Our target was the ribosomal silencing factor RsfS: MQERIERIIKILDAKKAEAIEAIDMSGREYIAKCVIIATTMGERHAYSLTDDLKEGLKDEGEQFLGIESSGDWVVIDLGDILIHLMSAQYRAKYNIEEFLSKLKEVKA

The starting binder was this nanobody: QLQLVESGGGLVQAGGSMRLSCAASGTAIFIYMGWHRQAPGKQRELVAKIVVNIPEYDDSVKGRFTISRDNTKNTVYLQMNSLKVEDTAVYYCAASFTPGPGLAYWGQGTQVTVSS

A model of the two together, with the target as the first chain:
Amino acid sequence: MQERIERIIKILDAKKAEAIEAIDMSGREYIAKCVIIATTMGERHAYSLTDDLKEGLKDEGEQFLGIESSGDWVVIDLGDILIHLMSAQYRAKYNIEEFLSKLKEVKA
Amino acid sequence: QLQLVESGGGLVQAGGSMRLSCAASGTAIFIYMGWHRQAPGKQRELVAKIVVNIPEYDDSVKGRFTISRDNTKNTVYLQMNSLKVEDTAVYYCAASFTPGPGLAYWGQGTQVTVSS
Repeated sequence: MQERIERIIKILDAKKAEAIEAIDMSGREYIAKCVIIATTMGERHAYSLTDDLKEGLKDEGEQFLGIESSGDWVVIDLGDILIHLMSAQYRAKYNIEEFLSKLKEVKA
Repeated sequence: QLQLVESGGGLVQAGGSMRLSCAASGTAIFIYMGWHRQAPGKQRELVAKIVVNIPEYDDSVKGRFTISRDNTKNTVYLQMNSLKVEDTAVYYCAASFTPGPGLAYWGQGTQVTVSS
């Protein structure tokens, strides 16, 4: 898991994504174990990053289960990792980090 | 296995009200929750959606329908007021971990019939 997260972050950072966060969801009731959120310069940059991730991860055993976009917001589903590529405006509007932080914790 | 179960449909007189509910099995919370409808011989169309906590409506239902969600119950609602015969359709619940319905899980649908 951690090697996969670091590889994704390195690709995003090398391609000028900003404010990259990896949120550990393993202690919460959620579909993914990790959510990665990165700020893009806009829709065109988000699509370019998506292509960069596909190319950089193709030989690492990652399965791209789905990719969906809505304006300046692209979500990439790798199963146990979800990647959100958002403009600064969309990231502020939806505040995904706060939404995820309020999810129910898994009792130990 | 994730399942969406709609309830609340049926027959109602024009001008009446009805509330649809859609409960997701399990505890995974969705980014997108929405209601779509399909009348006989027509394409399925978006009625209302809520992305995170921000609702959006088709123009034909603005002011009459209200979408809401309850994350403690993993449930989305559609309150339908001032119903018209044109609102007659099968109503489908959709939920997704992405911001749109393209990768959504879908319910089996519930019939809403508005009689004059």

Every structure and binding effect you'll meet here was computed, and none was measured. The site on RsfS took in strands carrying E68, W73 and V75, helical residues K93, Y94 and F99, and a loop bearing Y30 and I31. Each candidate made its mutations in the working design, meaning the best nanobody so far, and they were carried forward only where I say so.

Next to the working design, the I54->Y/T98->R candidate was predicted to bind worse. In CDR2, tyrosine stayed against target K93 and Y94 and added a hydrogen bond to K93's backbone. In CDR3, arginine traded threonine's hydrogen bond to target E68 for one to G66's backbone and a salt bridge with D77. Binder L103, however, lost target G66 and E68, so the long arginine may have displaced it.

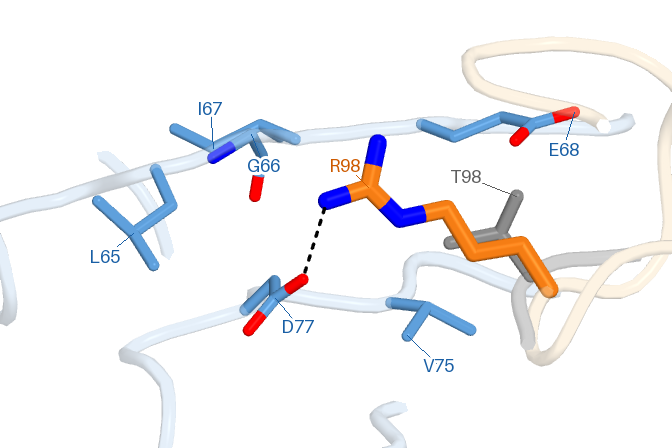
Here is T98->R, old side chain gray and new one orange, with target G66, E68 and D77 in blue. These views use one predicted model apiece and draw its polar contacts as dashes; a bond that most other predictions lack is treated as absent in the text.

When I29->S/L103->R was modeled, the complex was essentially unaffected. In CDR1, serine kept target L103 but let go of F99. The CDR3 arginine gave up leucine's contact with target E68, forming a salt bridge with D77 and a hydrogen bond to L65's backbone. Gains and losses may have canceled.

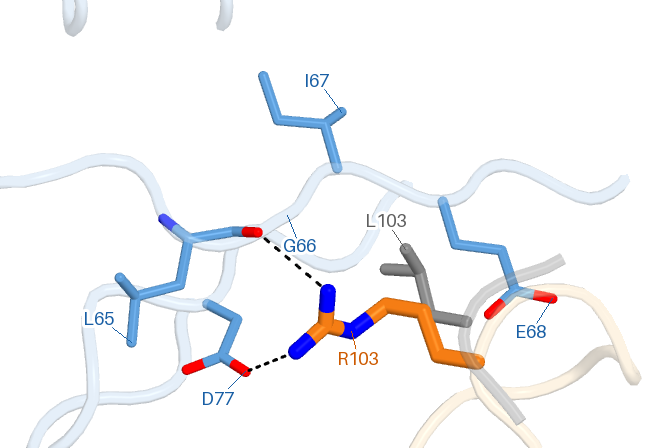
L103->R is shown with target L65, G66, E68 and D77.

With F30->V/T98->N in place, predicted binding was weaker than for the working design. Binder F30 had only grazed target F99, and valine found no lasting partner. Asparagine lost threonine's contact with target V75, and the hydrogen bonds to target E68 from position 98 and binder G102's backbone both vanished. That loosening of CDR3 seemed the likelier cost.

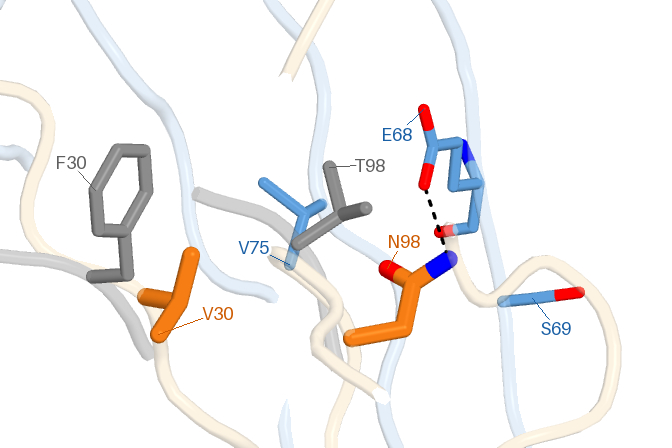
T98->N/F30->V appears with target E68, S69 and V75.

If I had to sum up the prediction for I29->D/G100->K in a word, it'd be worse. Aspartate kept target L103 but lost F99, putting a charge beside a greasy patch. In CDR3, where glycine had skimmed target E68, lysine hydrogen-bonded to the backbone of target S69. Either the misplaced charge or the loss of glycine's flexibility could have outweighed that bond.

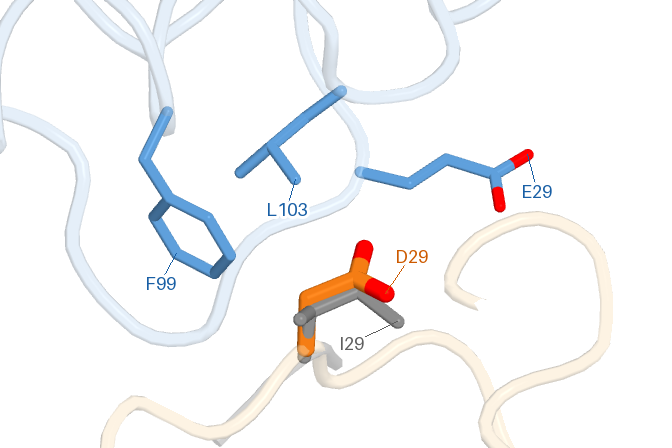
I29->D is drawn beside target E29, F99 and L103.

Modeled engagement of the target waned with I31->F/V51->I. At binder position 31, in CDR1, phenylalanine kept target F99 but left W73 for H84 and L100. In CDR2, isoleucine met target W73 and Y94 just as valine had. Perhaps the rigid ring could not fit where the branched side chain had sat.

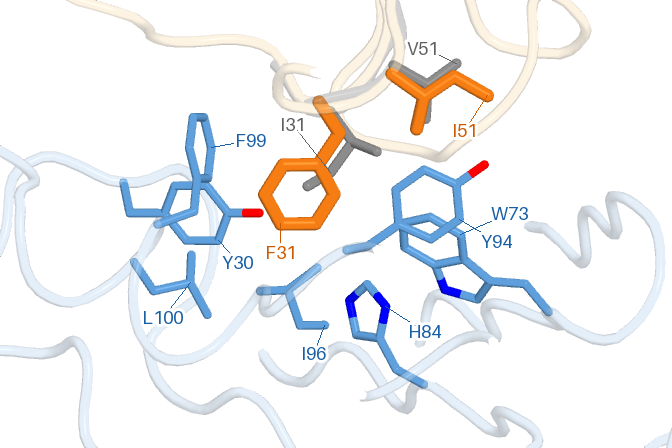
I31->F/V51->I is shown among target W73, H84, Y94, F99 and L100.

In the case of I29->S/N53->G, affinity was expected to stay about where it was. Serine again gave up target F99, this time resting against Y30 as well as L103. Binder position 53, in CDR2, had no stable partner before or after. Apparently the isoleucine at 29 was dispensable.

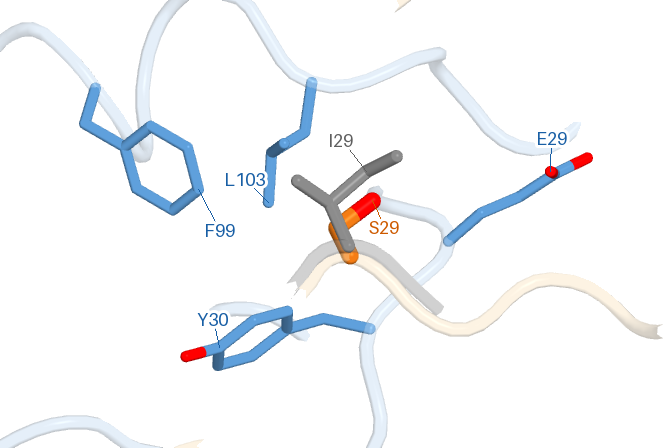
I29->S appears with target Y30, F99 and L103.

Compared with the working design, P99->Y/P101->R was predicted to bind far worse. In CDR3, P99 had nestled against target S70, W73 and V75, while P101 only brushed E68. The candidate could not be placed reliably, so I have no new contacts to describe. Removing both prolines may have cost the loop its shape.

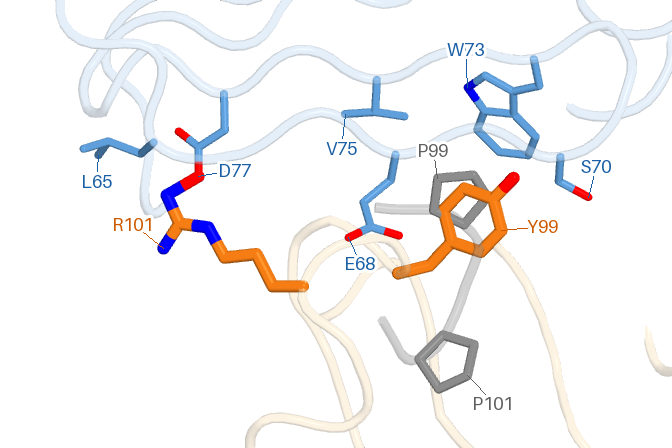
P99->Y/P101->R is drawn with target E68, S70, W73 and V75.

When V52->W/F97->Y was modeled, the complex was destabilized. Binder V52 had leaned on target Y94 and F99, and binder F97 on target I31. The new arrangement was too uncertain to interpret, leaving crowding by tryptophan against the helical face as only a guess.

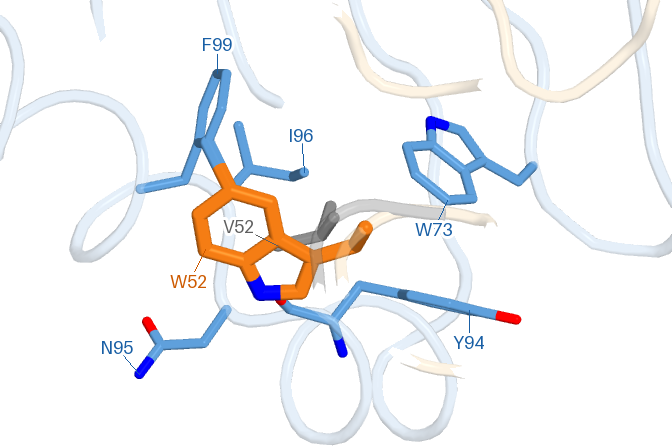
V52->W is shown beside target W73, Y94, I96 and F99.

With V51->F/G100->Y in place, computed binding was far weaker. Aromatic rings replaced a compact valine against target W73 and Y94 and a glycine at the edge of target E68. Either might have been too bulky, but no trustworthy arrangement emerged to tell us.

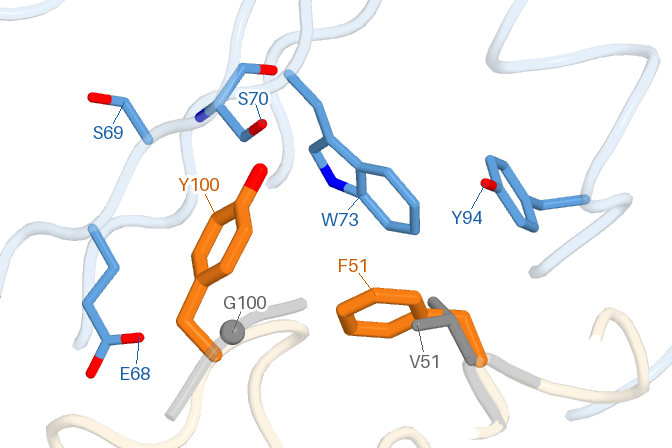
G100->Y/V51->F appears with target E68, S70, W73 and Y94.

My one word for the G100->R/G102->L prediction would be worse. Arginine lay against target E68 and S70, and leucine touched E68 but lacked the backbone hydrogen bond that glycine had made there. Binder P99 also lost target S70, and binder L103 lost E68. The added side chains seemed to have shifted the whole loop.

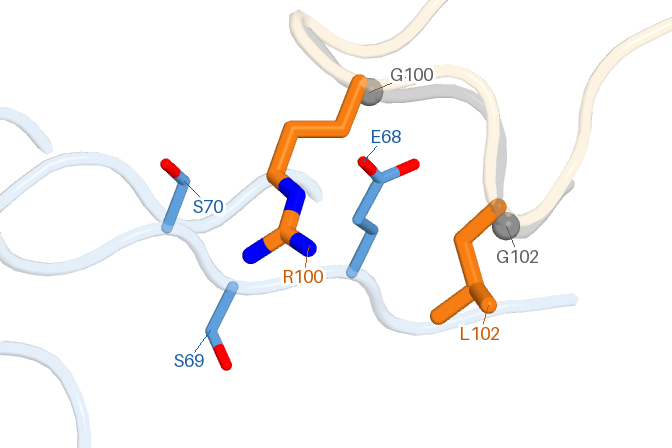
G100->R/G102->L is drawn with target E68, S69 and S70.

With A28->L/V51->I, predicted engagement intensified, and this candidate became the working design. In CDR1, alanine had scarcely reached target I31, whereas leucine settled against the ring of target Y30, although binder T27 slipped off target E29. Isoleucine kept valine's partners, target W73 and Y94. Extra buried hydrophobic surface was a plausible reason, but neither mutation was tested alone.

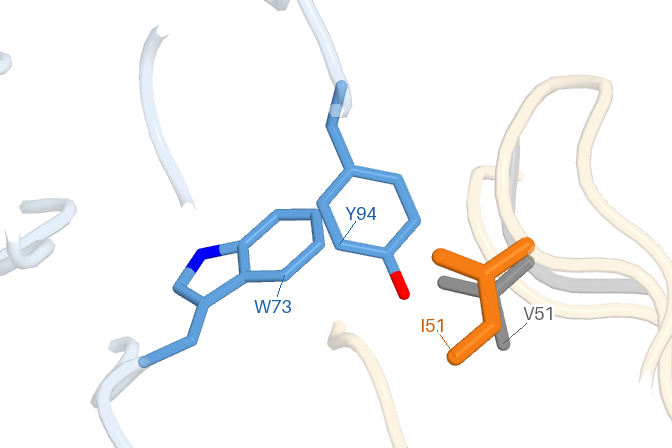
V51->I is shown with target W73 and Y94.

For F30->Y/F97->S, affinity was expected to fall below that of the new working design. Tyrosine exchanged a faint touch on target F99 for contact with target I31. Serine reached target L82 but surrendered phenylalanine's hold on Y30 and I31. A small polar group was probably poor cover for those hydrophobic loop residues.

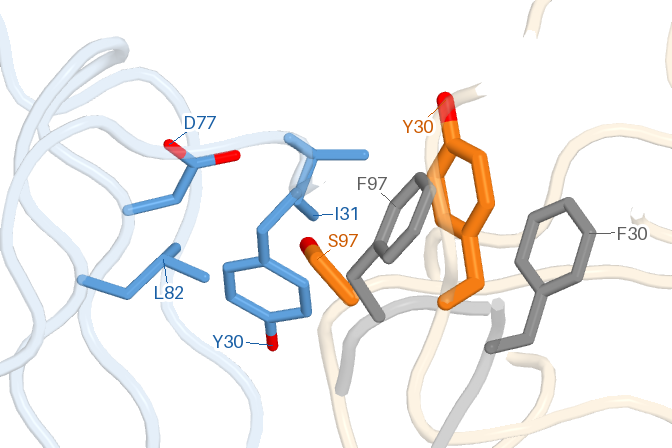
F97->S/F30->Y appears with target Y30, I31 and L82.

Next to the working design, F30->R/G102->T was predicted to bind far worse. Arginine, like phenylalanine, hardly met target F99. Threonine kept the backbone hydrogen bond to target E68 and added packing there, while binder G100 gained a bond to E68 and binder L103 lost contact with it. These modest shifts did not explain so large a drop.

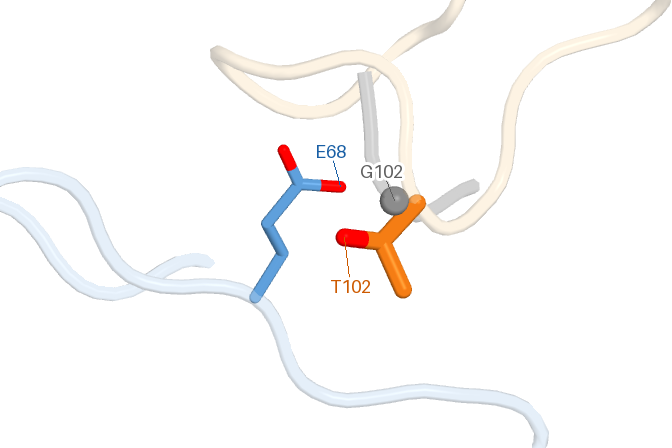
G102->T is drawn beside target E68.

When I29->S/P99->W was modeled, the complex was stabilized, and both mutations were carried forward. Serine retained only glancing contacts where isoleucine had rested on target F99 and L103. Proline had covered target S70, W73 and V75; tryptophan spread over E68, S69, S70 and W73, hydrogen-bonding to the backbones of E68 and W73. Its own backbone, and that of binder G100, also bonded to target E68. Since I29->S had previously appeared in neutral pairs, the broad tryptophan was the likelier contributor, though it was never isolated.

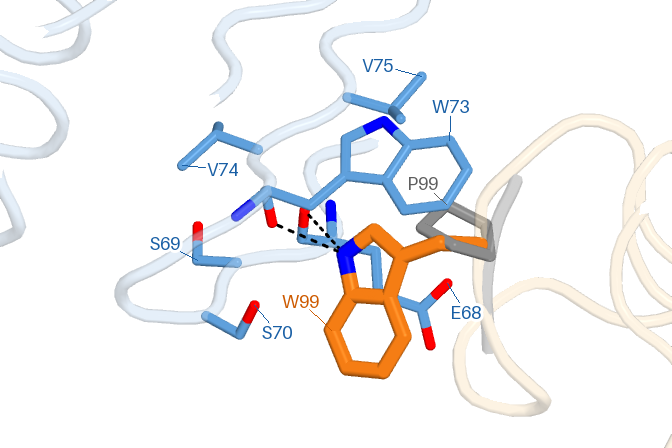
P99->W is shown with target E68, S69, S70, W73 and V75.

With N53->G/T98->G in place, predicted binding was stronger again, and the pair joined the working design. Position 53 still had no steady partner. Glycine at 98 gave up threonine's hydrogen bond to target E68 and nearly all contact with E68 and V75. Meanwhile binder W99 gained target V75 and binder I31 gained target I96, though binder V52 lost Y94. Removing a side chain may have let the tryptophan settle closer, which would explain how losing a hydrogen bond could pay.

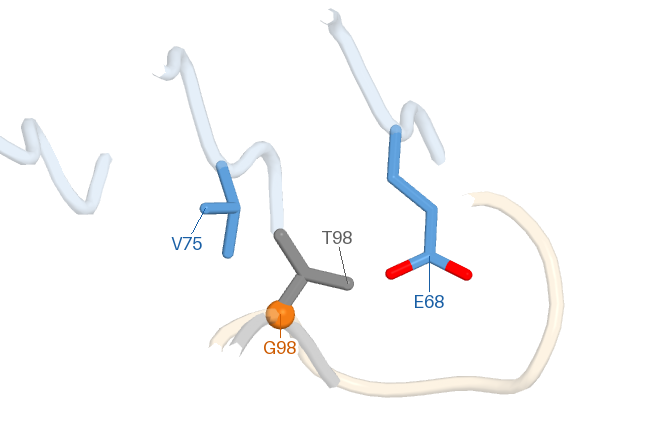
T98->G appears with target E68 and V75.

In a word, the forecast for S29->Y/I54->N was worse. Tyrosine added target L103 to serine's contact with F99. Asparagine kept target Y94 but lost isoleucine's contact with K93, and the salt bridge from binder E56 to that lysine broke too. The loss around K93 probably outweighed the added packing.

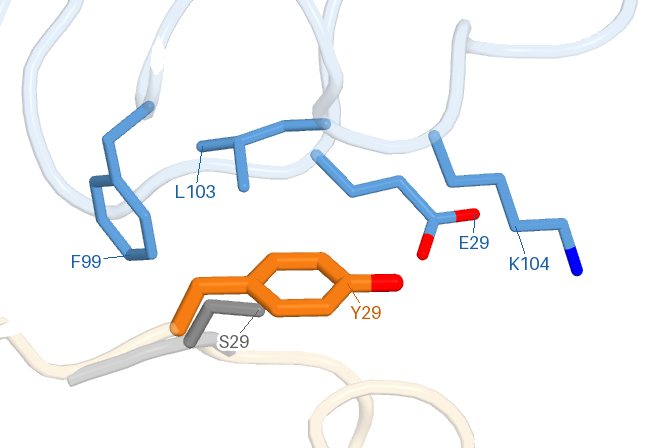
S29->Y is drawn with target E29, F99, L103 and K104.

Modeled engagement by the L28->Y/G100->K candidate waned sharply. Tyrosine kept target Y30 and I31 and added E29, while binder T27 traded its hydrogen bond to E29 for simple packing. Binder S29 and V52 picked up target L103 and Y94, respectively. Lysine, though, touched target E68 without glycine's backbone bond, and binder W99 lost both its bond to E68's backbone and its contact with S69. Disturbing CDR3 looked the more likely cause.

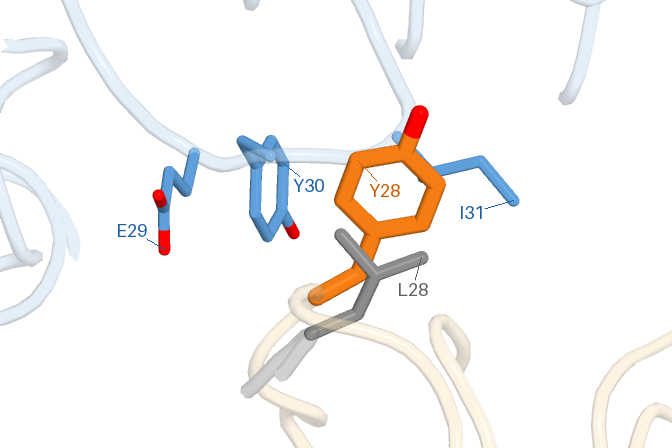
L28->Y is shown with target E29, Y30 and I31.

The best design overall therefore carried A28->L/I29->S/V51->I/N53->G/T98->G/P99->W. It was predicted to bind far better than the starting nanobody, with a confidently modeled interface, and this was its sequence: QLQLVESGGGLVQAGGSMRLSCAASGTLSFIYMGWHRQAPGKQRELVAKIIVGIPEYDDSVKGRFTISRDNTKNTVYLQMNSLKVEDTAVYYCAASFGWGPGLAYWGQGTQVTVSS

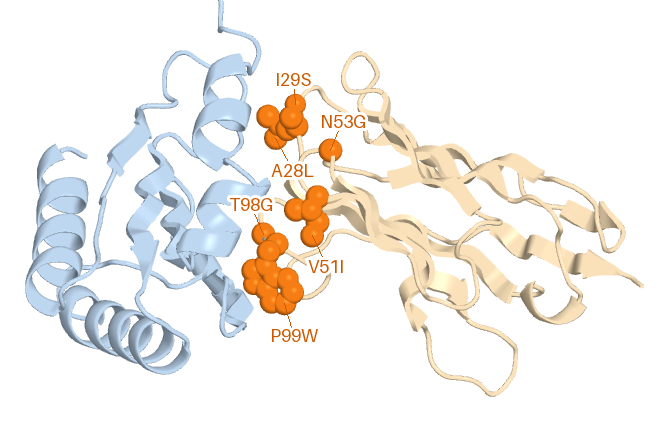
The whole final complex shows the target in pale blue, the binder in pale orange and the changed side chains as orange spheres.

So what did RsfS want from a binder? Along the target's strands, the predictions favored tryptophan at binder position 99, lying across target S70, W73 and V75. They favored glycine at 98, apparently for room, and glycines at 100 and 102, whose backbones bonded to target E68, with binder L103 alongside.

Elsewhere they favored hydrophobic contacts: binder L28 and F97 against target Y30 and I31, and branched aliphatic residues at binder positions 31, 51, 52 and 54 against target W73 and the helical face. Polar links from binder T27 to target E29, and binder E56 to target K93, completed the interface, while binder positions 29 and 53 tolerated small residues.

Because mutations came in pairs, the warnings were less certain. Still, the predictions went against aromatic rings at binder positions 31, 51 or 52, small polar residues at 54 or 97, arginine or asparagine at 98, and every replacement tried for F30 or for the glycines at 100 and 102.